The target is N-acetyltransferase from Anaerolineae bacterium; the sequence shown may be one domain of it.

Target sequence: MNFDANELEVINNTEAQRFEIHLGDDLAVLEYMNFGSNIAYTHTEVPPAYEGKGVGARLAHAALEYAKEQGLKVNPVCPYVKSYLRRHPEYESIIWGN

Starting binder, a minibinder of 83 residues: QFHLSRRERREQFQSLFRIFVENFYASLGMAELVPEVEVPENEEEFARFIARAARLLAAADASPELYRQLRTFARYRRRFFAA

Predicted starting complex, target first:
Amino acid sequence: MNFDANELEVINNTEAQRFEIHLGDDLAVLEYMNFGSNIAYTHTEVPPAYEGKGVGARLAHAALEYAKEQGLKVNPVCPYVKSYLRRHPEYESIIWGN
Amino acid sequence: QFHLSRRERREQFQSLFRIFVENFYASLGMAELVPEVEVPENEEEFARFIARAARLLAAADASPELYRQLRTFARYRRRFFAA
Repeated sequence: MNFDANELEVINNTEAQRFEIHLGDDLAVLEYMNFGSNIAYTHTEVPPAYEGKGVGARLAHAALEYAKEQGLKVNPVCPYVKSYLRRHPEYESIIWGN
Repeated sequence: QFHLSRRERREQFQSLFRIFVENFYASLGMAELVPEVEVPENEEEFARFIARAARLLAAADASPELYRQLRTFARYRRRFFAA
């Protein structure tokens, strides 16, 4: 069976302040701190077995769409999210300080 | 996921710290004090910052939201200062 990251469910765990993808017993996460008017995306971690398969991009996409929907400006602390934003200029208007 | 040098990890922490302090102090009505807050450079200084921030919240009778923000920030002690 082919792995397709686009079919993965992204869960917003507001108690832990992170987006999650459950990969069997493994967990991929994008951590955040929500300050009310802006949100910092602080750390992205994908299990090694799932690296290079689009899981991180799936998390980043969900996180940035969430910020758009909530009217939040984004502080991209996480290197993965910074890199994602460079490849996706459609989000430039929600980057904090722009 | 990304492998960061020691210098890059320090720069990442400094950025995160500045963002946290700006938001946290503004929420307490203390934004003018932000330039006086020094960036922690080790685990002991980080722990002292967290303890001081908690005392500010208690003195201000702060909302549960600010306590959650401090708790969330505190989780980065191990990421940035663990040996």

Every structure and every binding effect described here is computed, not measured.

## Asn23Ala and Arg79His

The first mutant changes two binder helices. On helix 1, Asn23 packs against target Phe35 and hydrogen-bonds to target Asn38. On helix 4, Arg79 forms a salt bridge with target Glu31 and both hydrogen-bonds to and packs on target His43. The mutant ranks worse than the baseline, so neither mutation is kept. Ala23 still touches Phe35 but loses the Asn38 bond, while His79 keeps only its packing on His43. Lost polar contacts may contribute, though the pair cannot be separated.

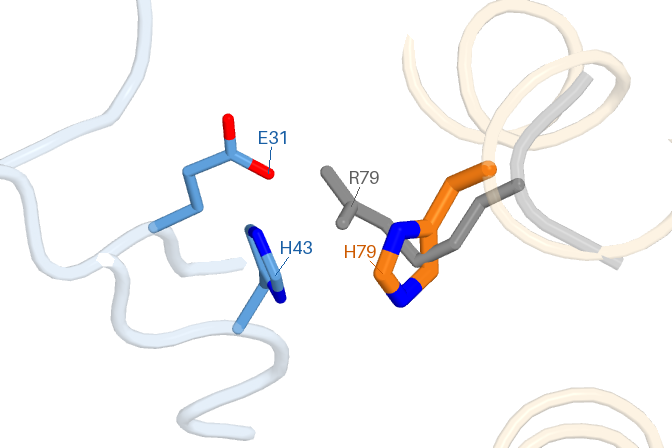
Close-up of Arg79His, with the old side chain in gray, the new one in orange, and target residues Glu31 and His43 in blue. Each close-up shows one of several predicted models, with close polar atoms joined by dashes; the discussion ignores those that don't recur across predictions.

## Gln12Ser and Ala26Gly

Both mutations fall on binder helix 1. Gln12 lightly touches target Thr42, Val77, Cys78 and Pro79; Ala26 has no lasting contact with the target. This mutant is predicted to be beneficial, and both mutations join the baseline. Ser12 keeps only light contact with Val77 and Pro79, and Gly26 still touches nothing. Elsewhere, Phe2 gains packing on target Val46 and Thr72 a hydrogen bond to target Gln17. The direct contacts do not explain the gain.

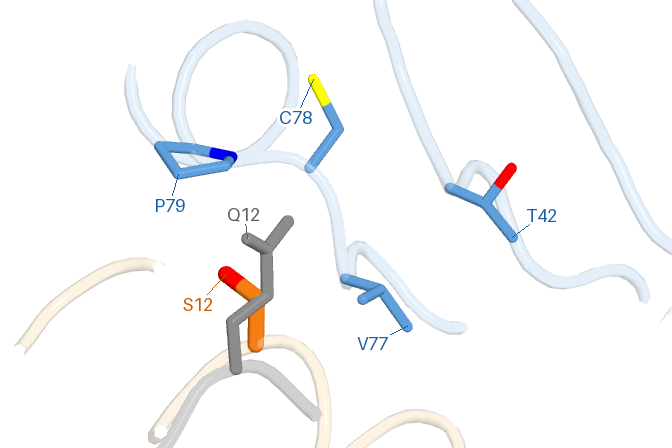
Close-up of Gln12Ser, with target residues Thr42, Val77, Cys78 and Pro79.

## Gln1Arg and Leu16Ala

Gln1, in the binder's N-terminal loop, now has no steady target contact. Leu16, on helix 1, packs against target Thr42 and Val77. Together the mutations rank worse, and the baseline stands. Ala16 makes only slight contact with target Met33 and Val77, and Arg1 lies near target Arg86, which carries the same charge. A likely reason is the smaller nonpolar side chain at 16, although like charges near position 1 could also contribute.

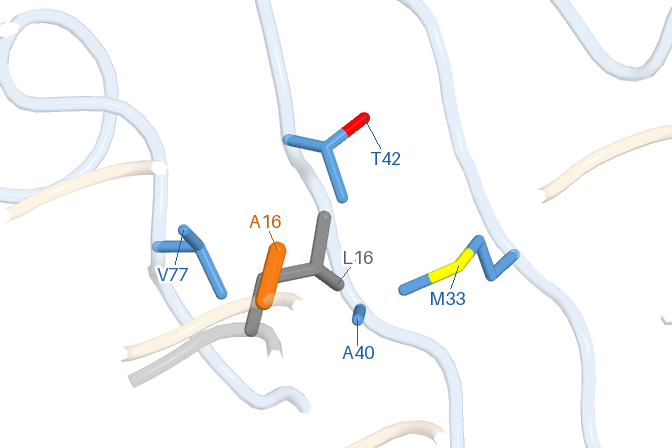
Close-up of Leu16Ala, with target residues Met33, Ala40, Thr42 and Val77.

## Asn23Tyr and Glu44Arg

Position 23 on helix 1 changes again: Asn23 packs on target Phe35 and hydrogen-bonds to target Asn38. Glu44, on helix 3, is away from the target. The mutant ranks better, and both mutations are carried forward. Tyr23 packs on Phe35 without the Asn38 bond, while Arg44 still makes no target contact. Tyrosine's larger aromatic side chain probably suits Phe35, but the contribution of Glu44Arg is not isolated.

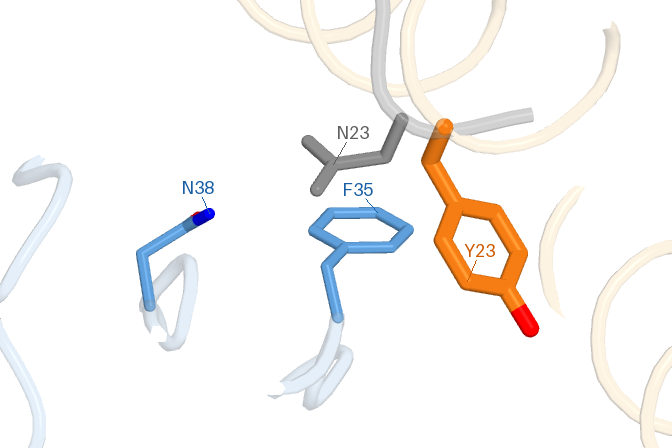
Close-up of Asn23Tyr, with target residues Phe35 and Asn38.

## Gln69Glu and Arg79Leu

Both mutations lie on binder helix 4. Gln69 hydrogen-bonds to target Gln17 and to the backbone of target Asn34, and packs on target Met33. Arg79 forms salt bridges with target Glu31 and Glu45 and contacts His43. The prediction is deleterious, leaving the baseline unchanged. Glu69 keeps only the Gln17 bond; Leu79 packs on His43 but cannot form the salt bridges. Either loss could matter, and this pair does not show which one does.

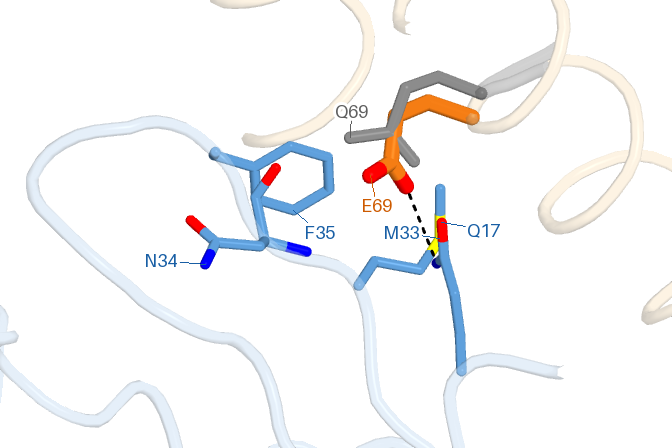
Close-up of Gln69Glu, with target residues Gln17, Met33, Asn34 and Phe35.

## Thr72Phe and Tyr76Lys

Helix 4 changes at two more places. Thr72 hydrogen-bonds to target Gln17 and packs on target Met33. Tyr76 hydrogen-bonds to target Glu31 and Thr42 and packs on Met33 and Thr42. The new mutant outranks the baseline, and both mutations are adopted. Phe72 packs on target Ala16 and Gln17. Lys76 keeps its contacts with Met33 and Thr42 and gains a salt bridge with Glu31. Lysine's positive charge plausibly suits that acidic residue, though the two mutations arrive together.

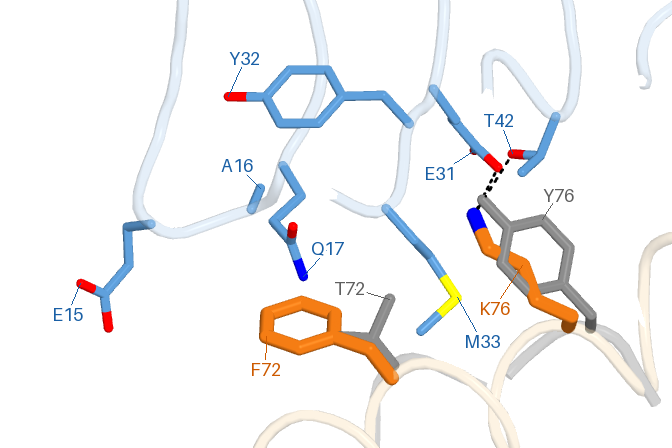
Close-up of Tyr76Lys and Thr72Phe, with target residues Glu15, Ala16, Gln17, Glu31, Tyr32, Met33 and Thr42.

## Ser12Pro and Gln69Glu

Ser12, on helix 1, hydrogen-bonds to the backbone of target Val77. Gln69, on helix 4, hydrogen-bonds to target Gln17 and to the backbone of Asn34. Replacing both ranks worse, so the baseline remains. Pro12 packs on target Pro79 but loses the Val77 bond, and Glu69 retains only faint contact with Gln17, Met33 and Asn34. The lost hydrogen bonds may be part of the cost, but the effects cannot be divided.

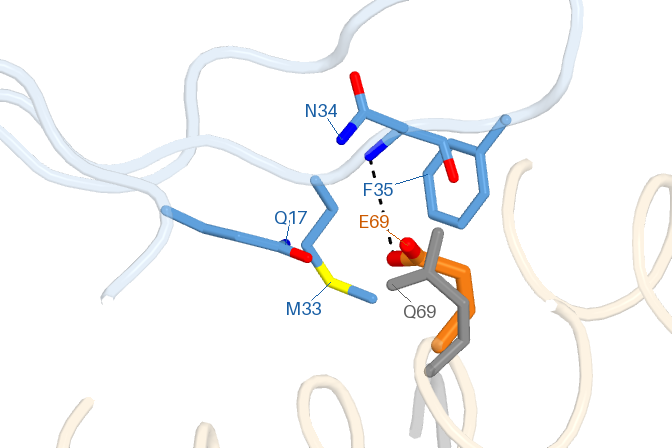
Close-up of Gln69Glu, with target residues Gln17, Met33, Asn34 and Phe35.

## Leu16Asp and Lys76Val

Leu16 packs on target Thr42 and Val77 from helix 1. Lys76, on helix 4, bridges to target Glu31, hydrogen-bonds to Thr42, and packs on Met33 and Thr42. This mutant ranks far worse, and the baseline is retained. The binder shifts on the target: Asp16 contacts Met33 and His43, while Val76 has no steady contact. Charge replaces a nonpolar side chain at 16 and disappears at 76; both changes probably hurt, in unknown proportions.

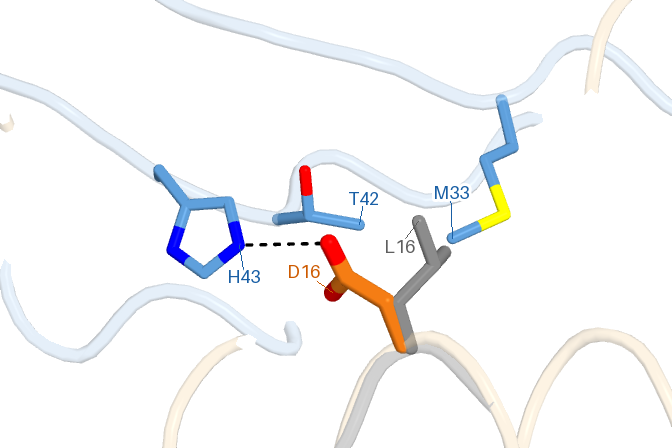
Close-up of Leu16Asp, the old binder laid onto the new pose, with target residues Met33, Thr42 and His43.

## Phe72Met and Lys76Arg

On helix 4, Phe72 packs on target Ala16 and Gln17, while Lys76 pairs with target Glu31 and contacts Met33 and Thr42. The pair is predicted to be neutral, and the baseline is left as it is. Met72 keeps the old contacts and adds Met33. Arg76 keeps the salt bridge and the Thr42 hydrogen bond, and also bonds to the backbone of target Ala16, Gln17 and Tyr32. Nonpolar character at 72 and positive charge at 76 are both preserved, which may explain the tie.

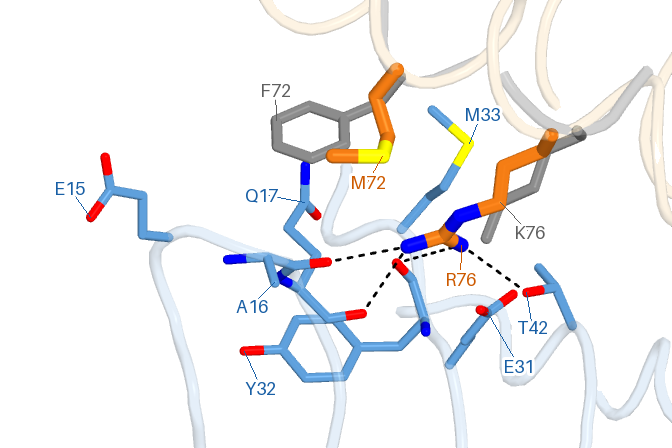
Close-up of Lys76Arg and Phe72Met, with target residues Glu15, Ala16, Gln17, Glu31, Tyr32, Met33 and Thr42.

## Phe2Gln and Phe73Pro

Phe2, in the N-terminal loop, packs on target Thr44, Glu45, Val46 and Tyr80. Phe73, on helix 4, packs on target Met33. Changing both is predicted to be strongly deleterious, and neither mutation is kept. The model no longer places the binder reliably, so new contacts cannot be read. Two aromatic side chains are lost, and proline commonly disrupts helices; either could contribute.

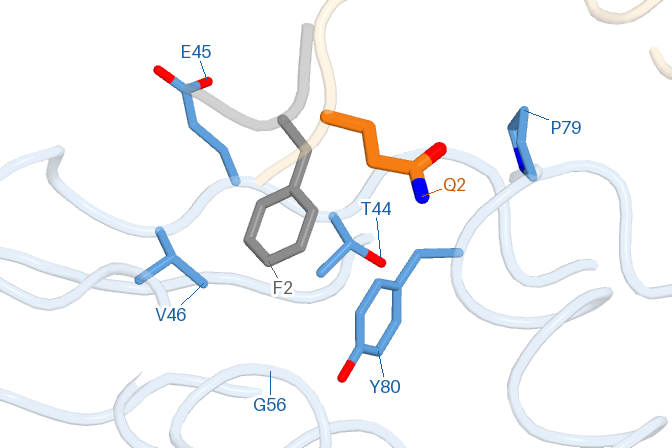
Close-up of Phe2Gln, with target residues Thr44, Glu45, Val46, Gly56, Pro79 and Tyr80.

## Phe20Leu and Arg79Ile

Phe20, on helix 1, packs on target Met33 and Phe35. Arg79, on helix 4, bridges to target Glu31 and Glu45 and packs on His43. The mutant ranks better, and both mutations enter the baseline. Leu20 keeps Phe35 but not Met33; Ile79 keeps only His43. Elsewhere, Gln1 gains contact with target Tyr80, and Leu16 with Met33 and Phe35. Those gains may offset the lost salt bridges, but the contacts do not settle the matter.

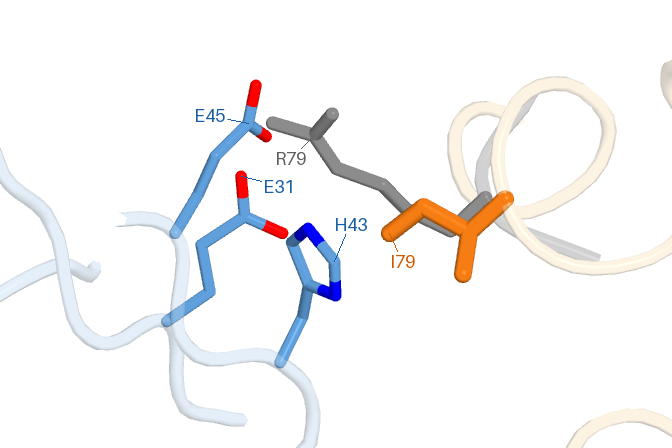
Close-up of Arg79Ile, with target residues Glu31, His43 and Glu45.

## Phe2Tyr and Glu8Trp

Phe2 now packs on target Thr44, Val46, Glu51, Gly56 and Tyr80. Glu8, on helix 1, packs on target Pro79. The double mutant falls far below the baseline, which stays in place. Tyr2 has no steady target contact, while Trp8 still packs on Pro79. Tyrosine's added hydroxyl may fit poorly where phenylalanine sat, but the bulky tryptophan is an untested alternative cause.

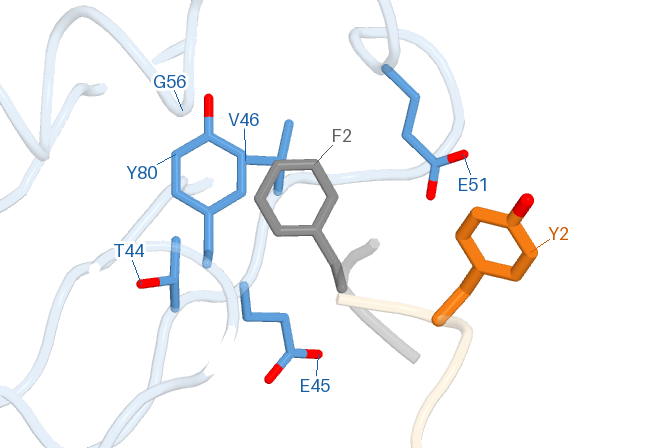
Close-up of Phe2Tyr, with target residues Thr44, Glu45, Val46, Glu51, Gly56 and Tyr80.

## Leu4Tyr and Leu16Lys

Leu4, in the N-terminal loop, packs on target Pro79. Leu16, on helix 1, packs on target Met33, Phe35, Thr42 and Val77. Both are replaced, and the result ranks far worse; the baseline holds. The binder moves: Tyr4 now meets Val29 and Glu31, while Lys16 contacts Glu31, Met33 and the backbone of Tyr32. A charged side chain at 16 probably suits its largely nonpolar surroundings poorly, though Leu4Tyr may share the blame.

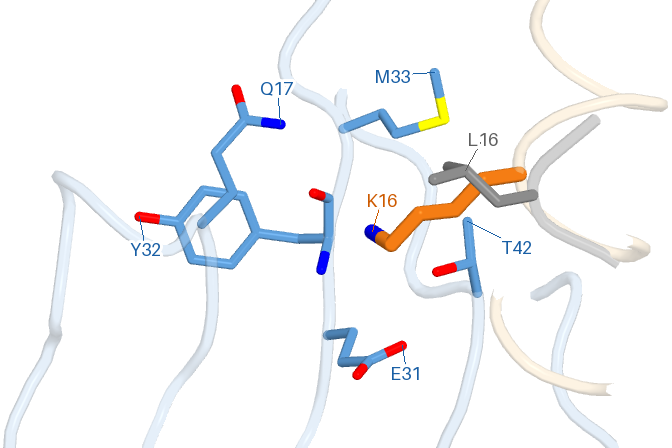
Close-up of Leu16Lys, the old binder laid onto the new pose, with target residues Gln17, Glu31, Tyr32, Met33 and Thr42.

## Phe2His and Ile19Ala

Phe2 holds its loop contacts with target Thr44, Val46, Glu51, Gly56 and Tyr80. Ile19, on helix 1, packs on target Phe35 and Asn75. This combination is predicted to be deleterious, and the baseline does not change. His2 makes only slight contact with Tyr80; Ala19 packs on Phe35 and Trp96 but loses Asn75. Reduced nonpolar bulk at both positions is a reasonable explanation, without showing which matters more.

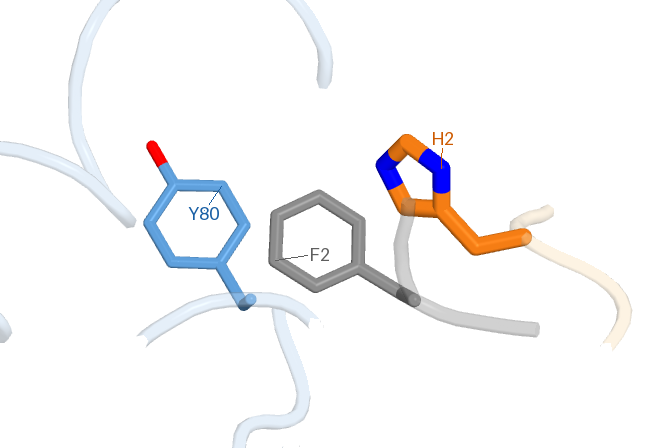
Close-up of Phe2His, the old binder laid onto the new pose, with target residue Tyr80.

## Leu20Phe and Gln69Glu

Leu20 packs on target Phe35 from helix 1. Gln69, on helix 4, hydrogen-bonds to target Gln17 and to the backbone of Asn34, and packs on Asn34. The mutant ranks about level with the baseline, which is kept. Phe20 adds Met33 to its contact with Phe35, and Glu69 preserves all of Gln69's contacts. Gln1 loses Tyr80. Similar contacts at both mutated positions fit the neutral prediction.

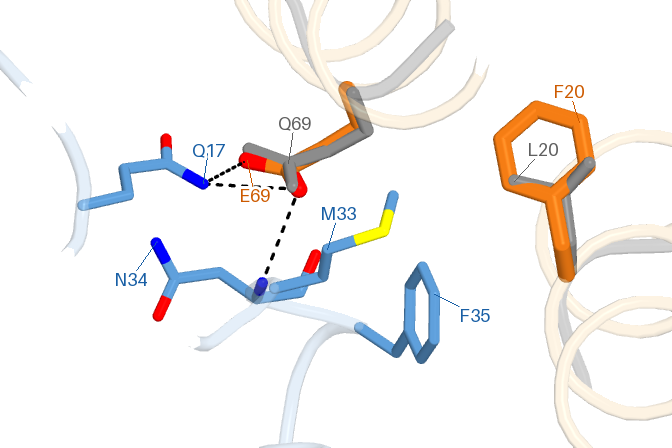
Close-up of Gln69Glu and Leu20Phe, with target residues Gln17, Met33, Asn34 and Phe35.

## Phe2Val and Phe73Leu

Phe2 packs on target Thr44, Val46, Glu51, Gly56 and Tyr80, and Phe73, on helix 4, packs on target Met33. With both shortened to aliphatic side chains, the mutant ranks far worse, and the baseline survives. Val2 only grazes Val46, and Leu73 has slight contact with Met33. Both replacements remain nonpolar, so lost size or aromatic character is the likelier problem.

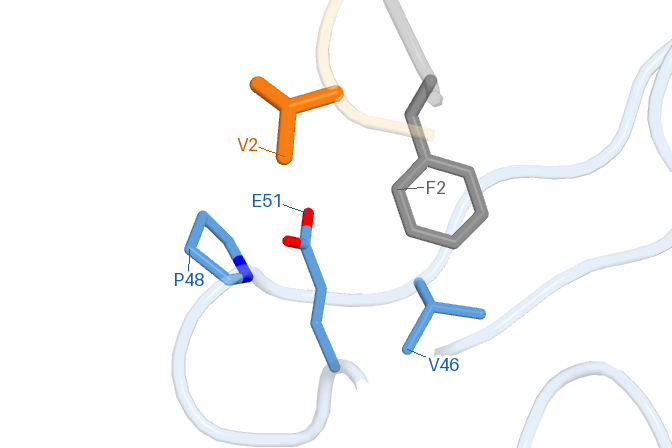
Close-up of Phe2Val, the old binder laid onto the new pose, with target residues Val46, Pro48 and Glu51.

## Ile19Val and Tyr23Asp

On helix 1, Ile19 packs on target Phe35 and Asn75, and Tyr23 packs on target Phe35 and Gly36. Their joint replacement is predicted to be highly deleterious, so the baseline is unchanged. The binder's placement becomes too uncertain to assign new contacts. Putting a negative charge where an aromatic ring packed on Phe35 is a plausible cause, but the smaller valine cannot be ruled out.

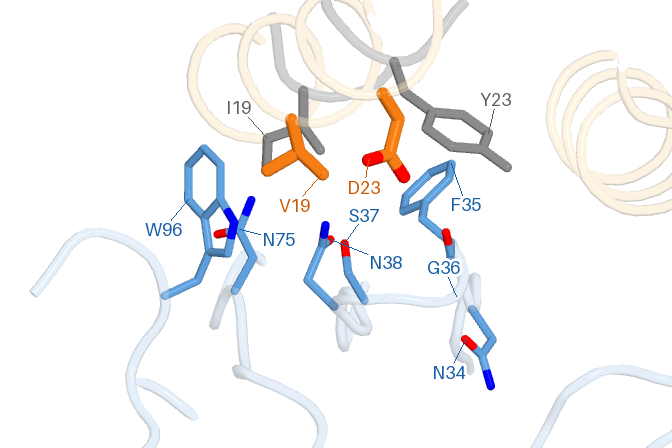
Close-up of Ile19Val and Tyr23Asp, with target residues Asn34, Phe35, Gly36, Ser37, Asn38, Asn75 and Trp96.

## Gln1Ser and Ile79Arg

Gln1, in the N-terminal loop, packs on target Tyr80. Ile79, on helix 4, packs on target His43. The prediction is neutral, and neither mutation is taken up. Ser1 has no steady target contact, whereas Arg79 keeps His43 and regains a salt bridge with Glu31. That gain may balance the loss at position 1, or both effects may be small.

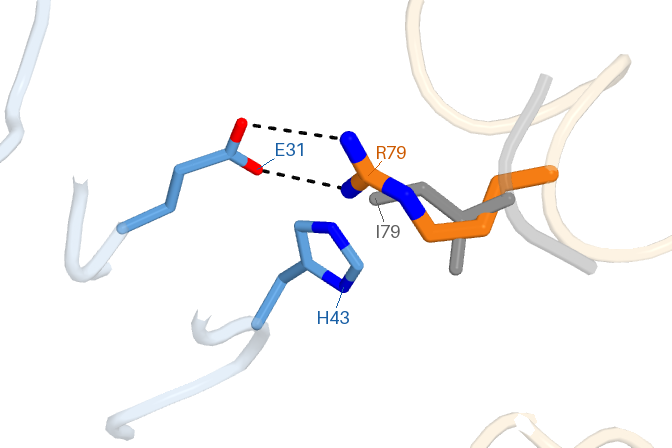
Close-up of Ile79Arg, with target residues Glu31 and His43.

## The final design

The best design is the baseline set by Phe20Leu and Arg79Ile. It also carries Gln12Ser, Ala26Gly, Asn23Tyr, Glu44Arg, Thr72Phe and Tyr76Lys, and is predicted to rank far better than the starting binder.

Final binder: QFHLSRRERRESFQSLFRILVEYFYGSLGMAELVPEVEVPENEREFARFIARAARLLAAADASPELYRQLRFFARKRRIFFAA

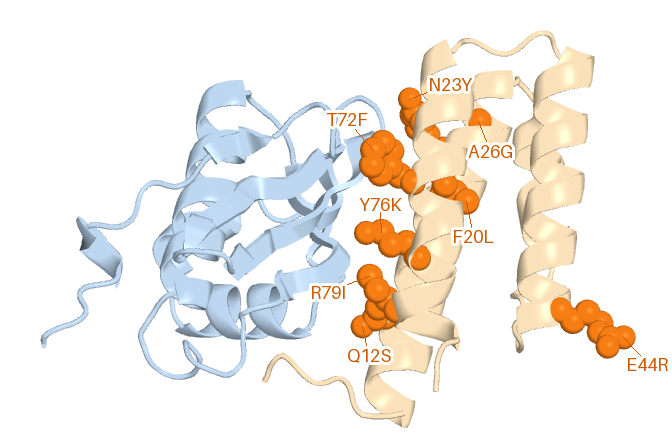
The whole final complex, with the target in pale blue, the binder in pale orange, and side chains that differ from the start as orange spheres.

## What this target wants from a binder

The predictions favor a nonpolar core with a positive charge beside it. Leu16 should stay large and nonpolar against target Met33, Phe35, Thr42 and Val77: alanine, aspartate and lysine all appear in losing pairs. Phe2 looks similarly demanding, since glutamine, tyrosine, histidine and valine all accompany losses. Keeping Phe73 on Met33 and Ile19 on Phe35 and Asn75 is also favored, though their replacements were never tested alone.

At 23, an aromatic side chain facing Phe35 looks best; alanine and aspartate appear in losing pairs. At 72, phenylalanine and methionine seem interchangeable. At 76, lysine or arginine can pair with target Glu31, while valine belongs to a badly losing pair.

Other positions are more tolerant. Leucine and phenylalanine perform similarly at 20. Isoleucine and arginine do so at 79, so its salt bridge seems dispensable, although histidine and leucine there accompany losses. Glutamate at 69 appears in two losing pairs but also a neutral one, so it is not clearly harmful. Serine at 12 is a sensible choice, with proline less favored.

Above all, avoid placing charge at 16 or trimming the aromatic side chain at 2. Because every mutant combines two mutations, single changes would be needed to confirm each lesson.